# Designing a nanobody against NifX

The target is the bacterial nitrogen fixation protein NifX: MRVGFATTDNILINDHFGWAKNFAIYEINFDGFNFLENRCFEEDDEEEEFNKIDKKIDALKDLKIIFVGNIGGVAAARVVKSGIHPIRSKPGDTIEGVMESLKAVLSKNPPPWLKKIIIKENAAAGRSV

The starting nanobody, numbered sequentially like the target, is: QVQLQESGGGLVQAGGSLRLSCATSTHLSDINTAAWFRQAPGKEREFVAVLLWKSGRTDYANSVKNRFTISRDNAKNTVYLQMNSLKPEDTAVYYCAAIGRESLGNLGGNLYNWGQGTQVTVSS

Predicted starting complex, target first:
């Protein structure tokens, strides 16, 4: 599955969803995780807030989880409605720290919301048999 | 489980320097991330510096950039914070923190193991 991180430095999860100019994208599976790309977003002060949110969500719709330093309630509701699970990280949390924790959770006892994502991913890939 | 012990705090005049040390009780291969945080009286704990163990990459809070340097000595299992050009606003309890490779649990929270803290006081 693919996950994304709002980040200014590809180290810290330190940016607000609405203002983030960059998301670091990772893929994770049974064998581990790897960096895929940085997705960049332009600032456009003339564009309406909801249009900016919806465009960002559309550009992230292949992700199952996003990790952000912060996110507003309206944006969070729209992200969830689009099928993406948003998580607020604490100041100083690192992408590598979260990815190692996620790897451990996936191999052990994932929470119900994450189990649903795994089931969906396996069904889409034809592995649910 | 990573155990951490800070030392090197104290009183220093503005413009001075201090070097904080953080002894780790575990093998360095068991550490993913080392960091320093600080907490001034009546304020929330804030990020200061981070070092990714595998790559050696570092980053800093804007308020300390170019004045503070995080580093490590693998032979001594020790993480350092060199603090130069100190200001009264740097006065805080400084905490060493680390994310272990065995860290399990909270996605987006409670990743760090914490030291006890060391007081740094910068007088004007």

All structures here are modeled, so read every effect on binding as a prediction, not a measurement.

## 1. T58M + R101N

The binder's T58 (CDR2) grazes target I11, and its R101 (CDR3) has no steady partner. True or false: T58M + R101N is predicted to cost some binding.

True, and the starting design remains the incumbent. M58 still only grazes, N101 finds no partner, and binder T33 gains packing on target T94. These contacts do not explain the loss.

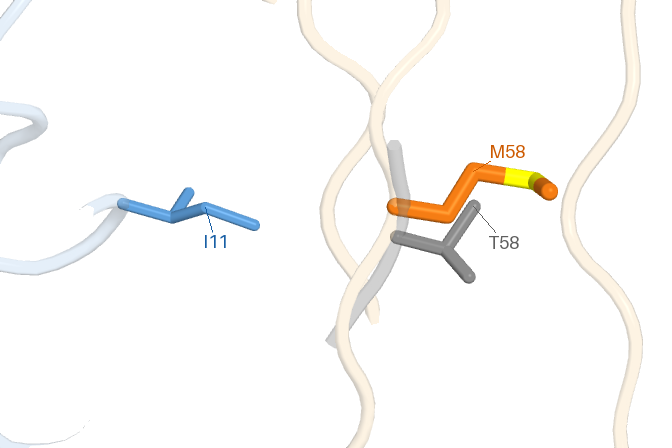
T58M near target I11, with the old side chain gray, the new one orange and target residues blue. The close-ups each come from a single predicted structure, whose polar contacts are dashed; some don't hold up in repeat predictions, and the text doesn't count them.

## 2. N32I + I99T

Binder N32 (CDR1) rests on target E96, and I99 (CDR3) on target G97. Does N32I + I99T improve predicted binding, or is it a liability?

It improves binding and becomes the incumbent. I32 packs on target E96 and E100, and binder L104 also reaches that E100. T99 has no steady contact, and hydrogen bonds to target T94 and K90 disappear. Better packing along the glutamates' carbon stems may outweigh those losses, though neither mutation is isolated.

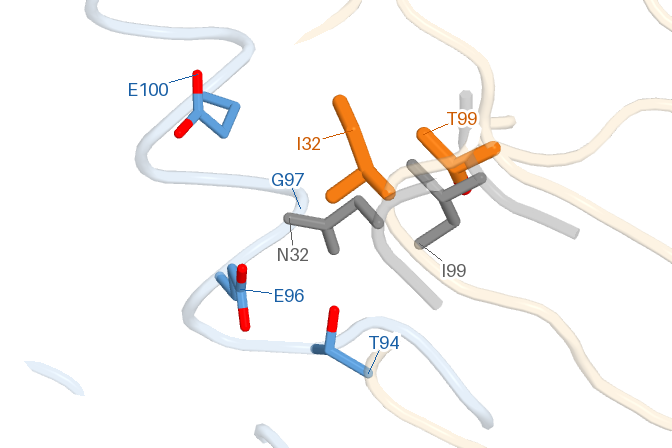
N32I + I99T with target T94, E96, G97 and E100.

## 3. L52H + L107I

Binder L52 (CDR2) lies against target I11 and T94, and L107 (CDR3) against target S101, L102 and W113. With L52H + L107I, would you expect a stronger or weaker binder?

Much weaker, with no reliable modeled complex, so the incumbent stays. A polar histidine may suit the surface of target I11 poorly, but either mutation could be responsible.

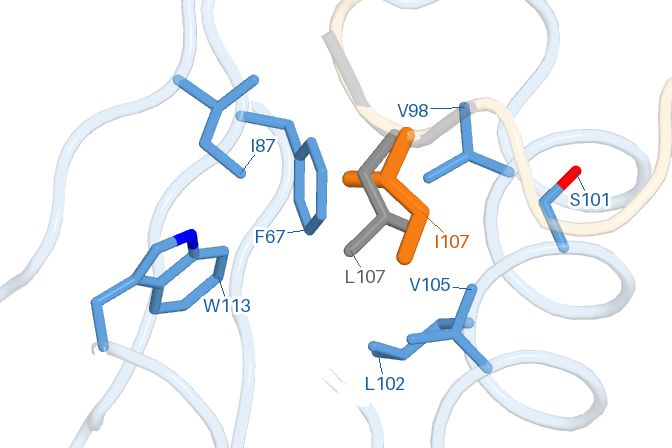
L107I among target F67, I87, S101, L102, V105 and W113.

## 4. I32R + N106S

Binder I32 packs on target E96 and E100, while N106 (CDR3) makes a backbone hydrogen bond to target S101. Relative to the incumbent, is I32R + N106S predicted to bind more tightly or more loosely?

Far more loosely, and it is dropped. R32 forms a salt bridge with target E100 but leaves E96. Binder residues 105 and 106 both lose backbone bonds to target S101, while binder N110 gains bonds to target D93 and T94. The new polar contacts apparently cannot make up for the disturbance.

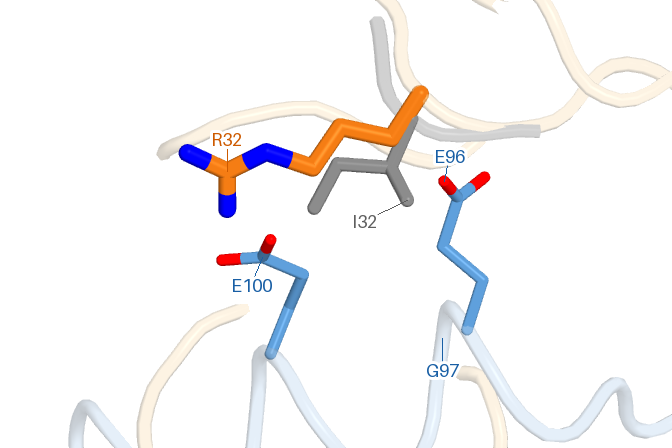
I32R beside target E96, G97 and E100.

## 5. R57Y + L107F

Binder R57 (CDR2) hydrogen-bonds to the backbone of target D9 and packs on I11. Binder L107 sits against target S101, L102 and W113. True or false: R57Y + L107F should reduce modeled binding.

True, so the incumbent holds. F107 extends its reach to target F67, I87 and V105, but Y57 loses the hydrogen bond and merely brushes target I11. Losing arginine's bond beside an acidic residue plausibly outweighs the added packing.

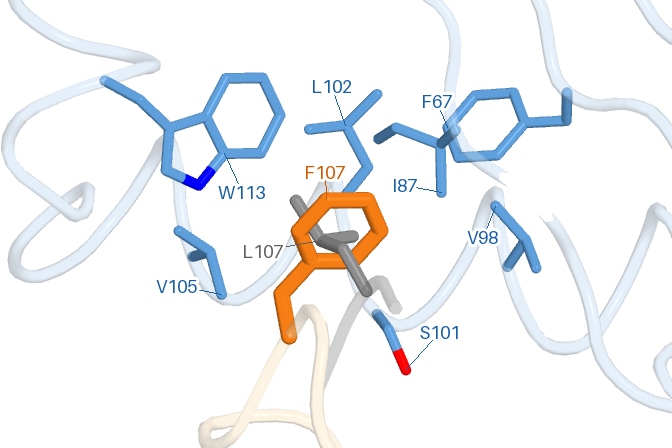
L107F among target F67, I87, S101, L102, V105 and W113.

## 6. T33V + K54R

Binder T33 (CDR1) packs on target T94, and K54 (CDR2) skims target E96. Does T33V + K54R help or hurt predicted binding?

Neither; it is about neutral, and the incumbent is kept. The contacts are unchanged, probably because valine matches threonine's shape and arginine keeps lysine's charge.

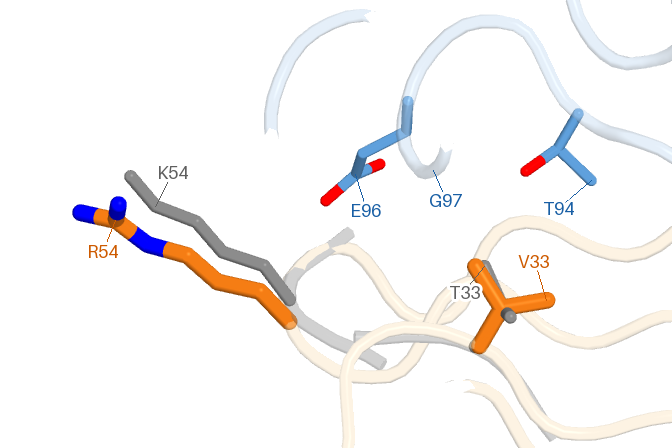
T33V + K54R with target T94, E96 and G97.

## 7. T33L + L111E

Binder T33 meets target T94, and L111 (CDR3) covers target D93, G97 and V98. Would T33L + L111E give a stronger or weaker binder in the model?

A much weaker one, with no dependable placement, and it is discarded. Glutamate would bring negative charge against acidic D93 and nonpolar V98 of the target. A longer side chain at binder position 33 may also crowd the interface.

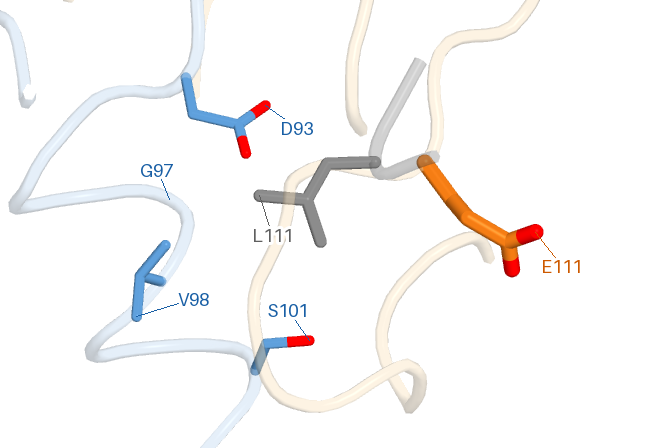
L111E near target D93, G97, V98 and S101.

## 8. L104Y + Y112T

In CDR3, L104 lies along target E100, S101 and A104, while Y112 packs on target G92 and hydrogen-bonds to its backbone. Is L104Y + Y112T expected to bind more tightly or more loosely than the incumbent?

Far more loosely, and it is set aside. No convincing complex emerges. Threonine is probably too short to replace Y112, and tyrosine may be too bulky against the target helix.

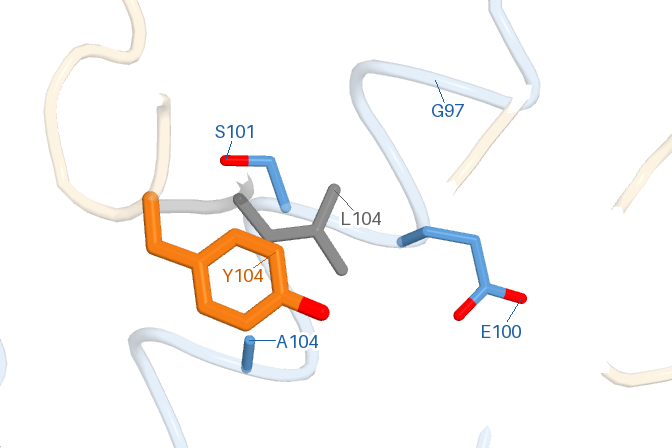
L104Y beside target G97, E100, S101 and A104.

## 9. L52D + T58S

Binder L52 packs on target I11 and T94, and T58 lightly touches that I11. True or false: L52D + T58S lowers predicted affinity.

True, and sharply, so the incumbent stands. The binder's position becomes uncertain. As with histidine earlier, a polar replacement for L52 is the likelier culprit, since target I11 offers only a nonpolar side chain.

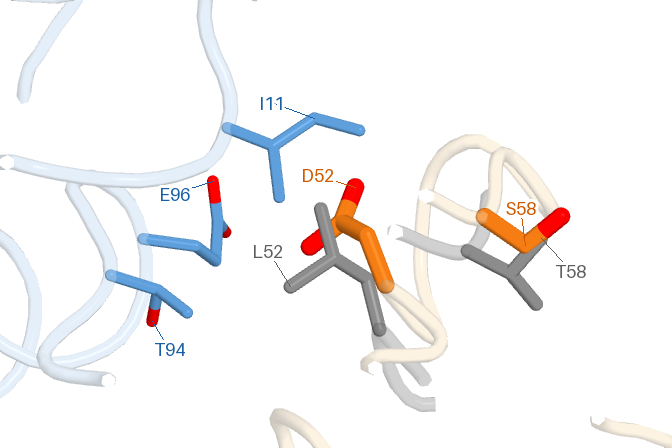
L52D + T58S with target I11, T94 and E96.

## 10. I32P + L107G

Binder I32 contacts target E96 and E100, and L107 contacts target S101, L102 and W113. Is I32P + L107G a predicted improvement or a liability?

A large liability, and it is not kept. P32 retains only target E100, and G107 scarcely reaches target I87 and W113. Binder L104 shifts toward target L102 and W113, giving up E100 and A104. Removing the side chain at 107 probably leaves a hydrophobic gap that rearranges the loop.

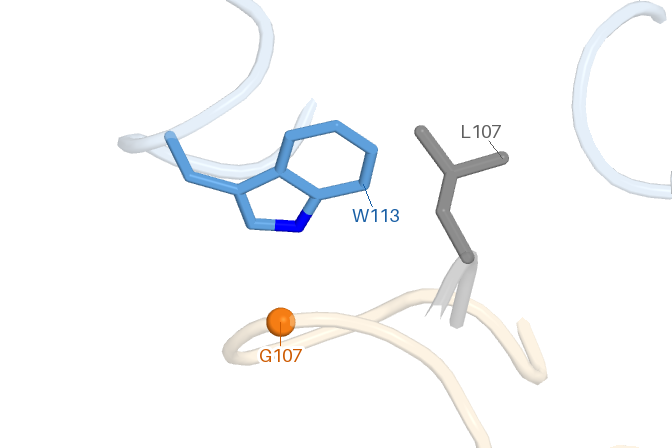
L107G near target W113, with the old binder laid onto the new pose.

## 11. I32F + G105Q

Binder I32 spans target E96 and E100, and G105 (CDR3) makes a backbone hydrogen bond to target S101. Would you predict I32F + G105Q to be a stronger or weaker binder?

Much weaker, leaving the incumbent in place. F32 loses target E96, and Q105 loses the backbone bond, only brushing target V105. Binder T33 regains its hydrogen bond to target T94. The loop may need glycine's flexibility to approach the helix.

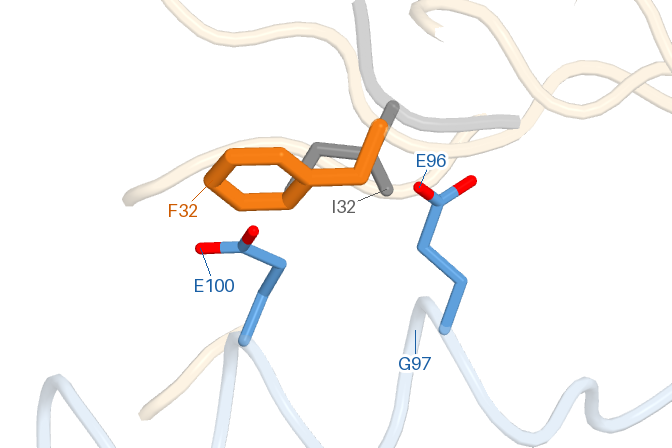
I32F beside target E96, G97 and E100.

## 12. V50N + L111N

Binder V50 (CDR2) rests on target L12, and L111 on target D93, G97 and V98. Compared with the incumbent, is V50N + L111N tighter or looser in the prediction?

Far looser, with no trustworthy binding arrangement, so it is dropped. Both mutations put polar amides against nonpolar target side chains, which likely means shedding water with little in return.

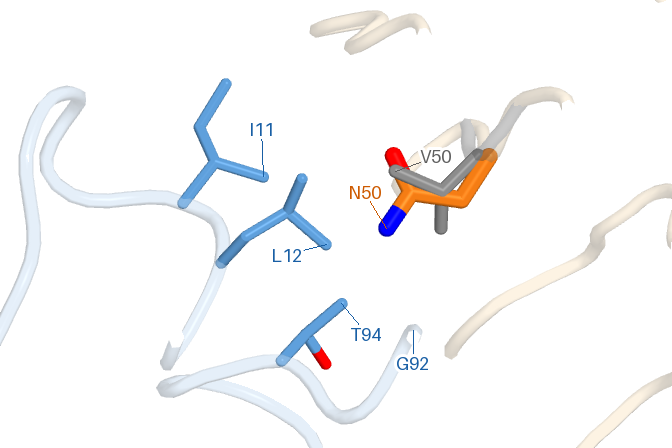
V50N near target I11, L12, G92 and T94, with the variant laid onto the earlier design's pose.

## 13. T33A + G100S

Binder T33 packs on target T94, while G100 (CDR3) makes no lasting contact. True or false: T33A + G100S costs predicted binding.

False; it gains binding and becomes the incumbent. A33 only grazes target T94, S100 has no steady partner, and binder D59 stops packing on target I11. The contacts do not explain the gain, which might reflect loop shape.

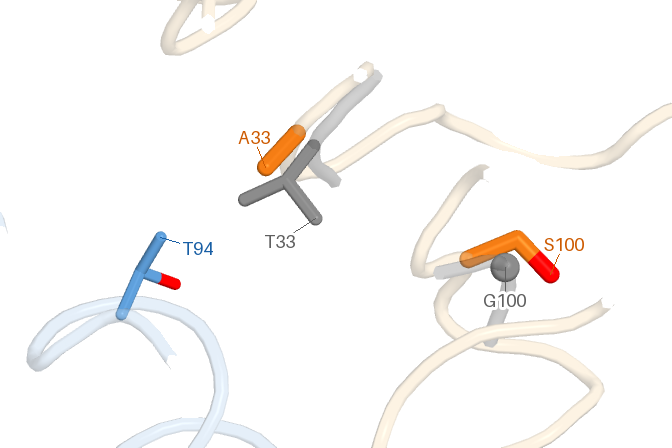
T33A + G100S with target T94.

## 14. I32H + G108W

Binder I32 packs on target E96 and E100, and G108 (CDR3) skims target I87, R88 and K90. Does I32H + G108W improve modeled binding or harm it?

It harms it greatly, and the incumbent stays. W108 packs on target I87 and W113, but H32 hardly touches target E96. The incumbent's salt bridge from R101 to target E100 vanishes, as does packing on target A104 and S101. The large ring may push CDR3 out of place.

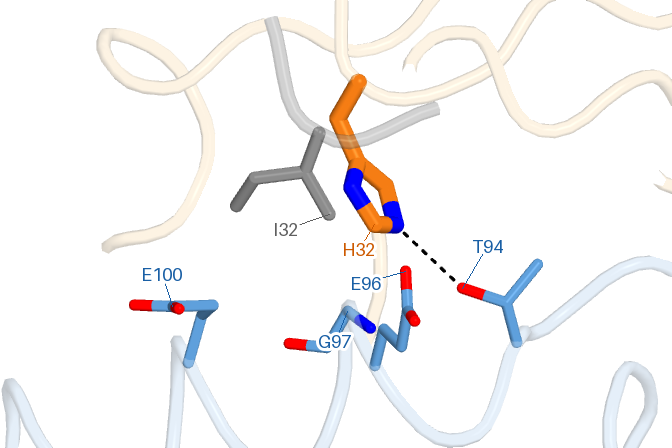
I32H with target T94, E96, G97 and E100.

## 15. T58L + L107I

Binder T58 brushes target I11, and L107 packs on target S101, L102 and W113. With T58L + L107I, is the predicted binder stronger or weaker?

Neither; it is comparable, and the incumbent is retained. L58 remains peripheral, while I107 packs on target F67, L102 and V105. This hydrophobic patch seems to accept either isomer, which points toward L52H as the problem in variant 3.

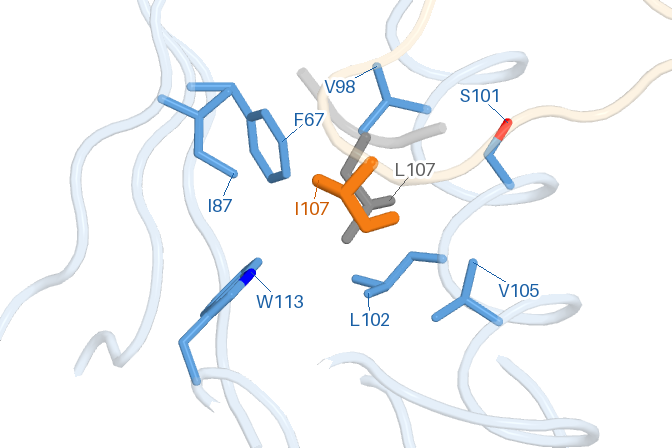
L107I among target F67, I87, S101, L102, V105 and W113.

## 16. I32L + T99I

Binder I32 lies on target E96 and E100, and T99 just reaches target G97. Should I32L + T99I bind more tightly or more loosely than the incumbent?

The prediction is far looser, with no well-defined complex, and the variant is discarded. Isoleucine's branching may matter at 32, or restoring I99 may undo part of variant 2's gain. This pair cannot separate the two.

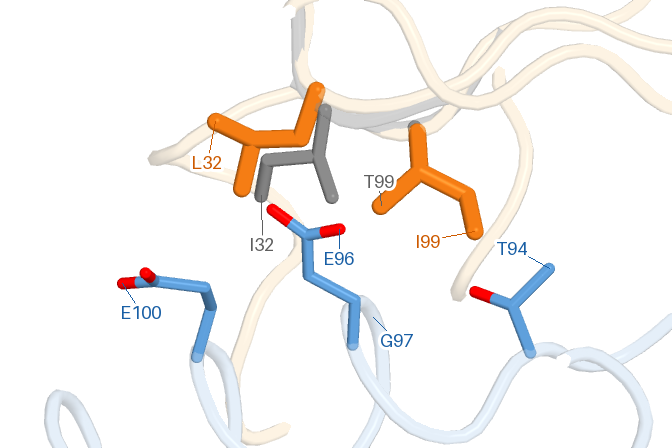
I32L + T99I near target T94, E96, G97 and E100, with the variant laid onto the earlier design's pose.

## 17. V50L + G108F

Binder V50 packs on target L12, and G108 passes close to target I87, R88 and K90. True or false: V50L + G108F weakens predicted binding.

True, severely, so the incumbent remains. The model finds no credible fit. Both mutations add bulk, and crowding at either site is plausible.

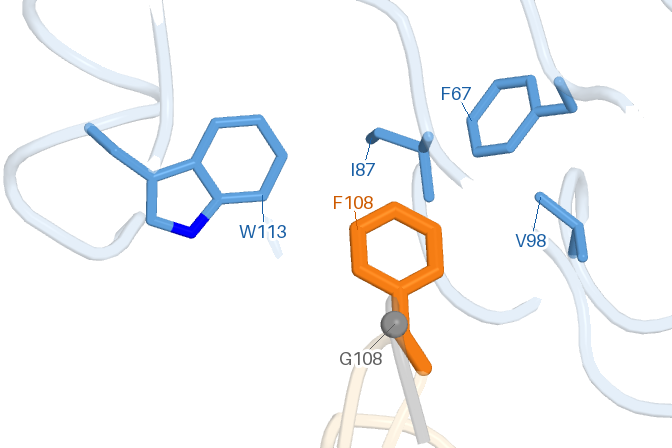
G108F near target F67, I87, V98 and W113.

## 18. W53I + G108V

Binder W53 (CDR2) has no steady target contact, and G108 lightly touches target I87, R88 and K90. Does W53I + G108V improve predicted binding, or is it a liability?

It improves binding and becomes the incumbent. V108 packs on target I87, while I53 still has no partner. Valine may fill a space too small for aromatic rings, although W53I could contribute indirectly.

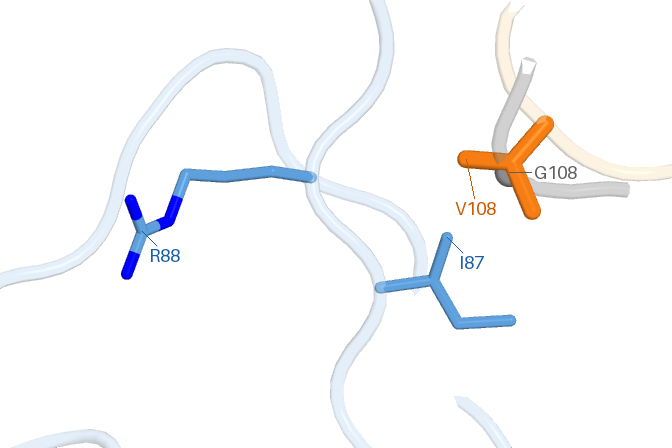
G108V beside target I87 and R88.

## What NifX wants from a binder

Variant 18 is the best design, carrying N32I + T33A + W53I + I99T + G100S + G108V. It has a confidently modeled interface and is predicted to bind far better than the starting nanobody.

Its sequence is: QVQLQESGGGLVQAGGSLRLSCATSTHLSDIIAAAWFRQAPGKEREFVAVLLIKSGRTDYANSVKNRFTISRDNAKNTVYLQMNSLKPEDTAVYYCAATSRESLGNLVGNLYNWGQGTQVTVSS

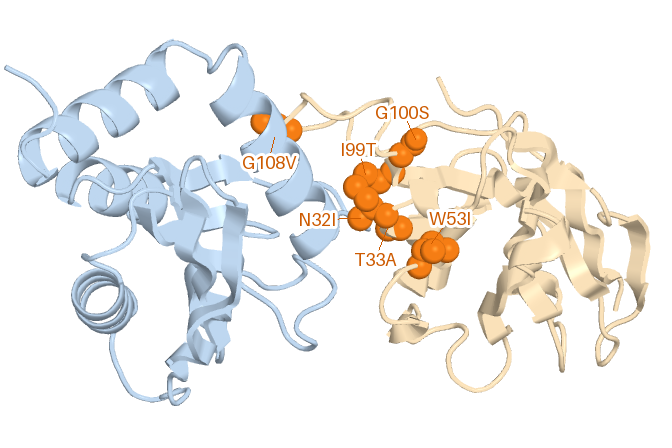
The final complex, with the target pale blue, the binder pale orange and side chains that differ from the start as orange spheres.

Because the mutations came in pairs, preferences at single positions are inferences. The predictions favor medium-sized hydrophobic side chains in CDR3: L104 along the target helix, leucine or isoleucine at 107 near target L102 and V105, V108 on target I87, and L111 on target D93 and V98. They also favor keeping binder G105 and N106, whose backbones approach target S101, and R101, which pairs with target E100.

In CDR1, the predictions favor isoleucine at 32, across target E96 and E100, and a small residue at 33. In CDR2, they favor V50 and L52 on target L12, I11 and T94, with R57 bonding to the backbone of target D9. Binder Y112 covers target G92 alongside framework F37 and F47, though those phenylalanines are never varied.

The modeled results argue against polar or charged residues at binder positions 50, 52 and 111, aromatic rings at 108, glycine at 107, and trading established packing or hydrogen bonds for new contacts elsewhere.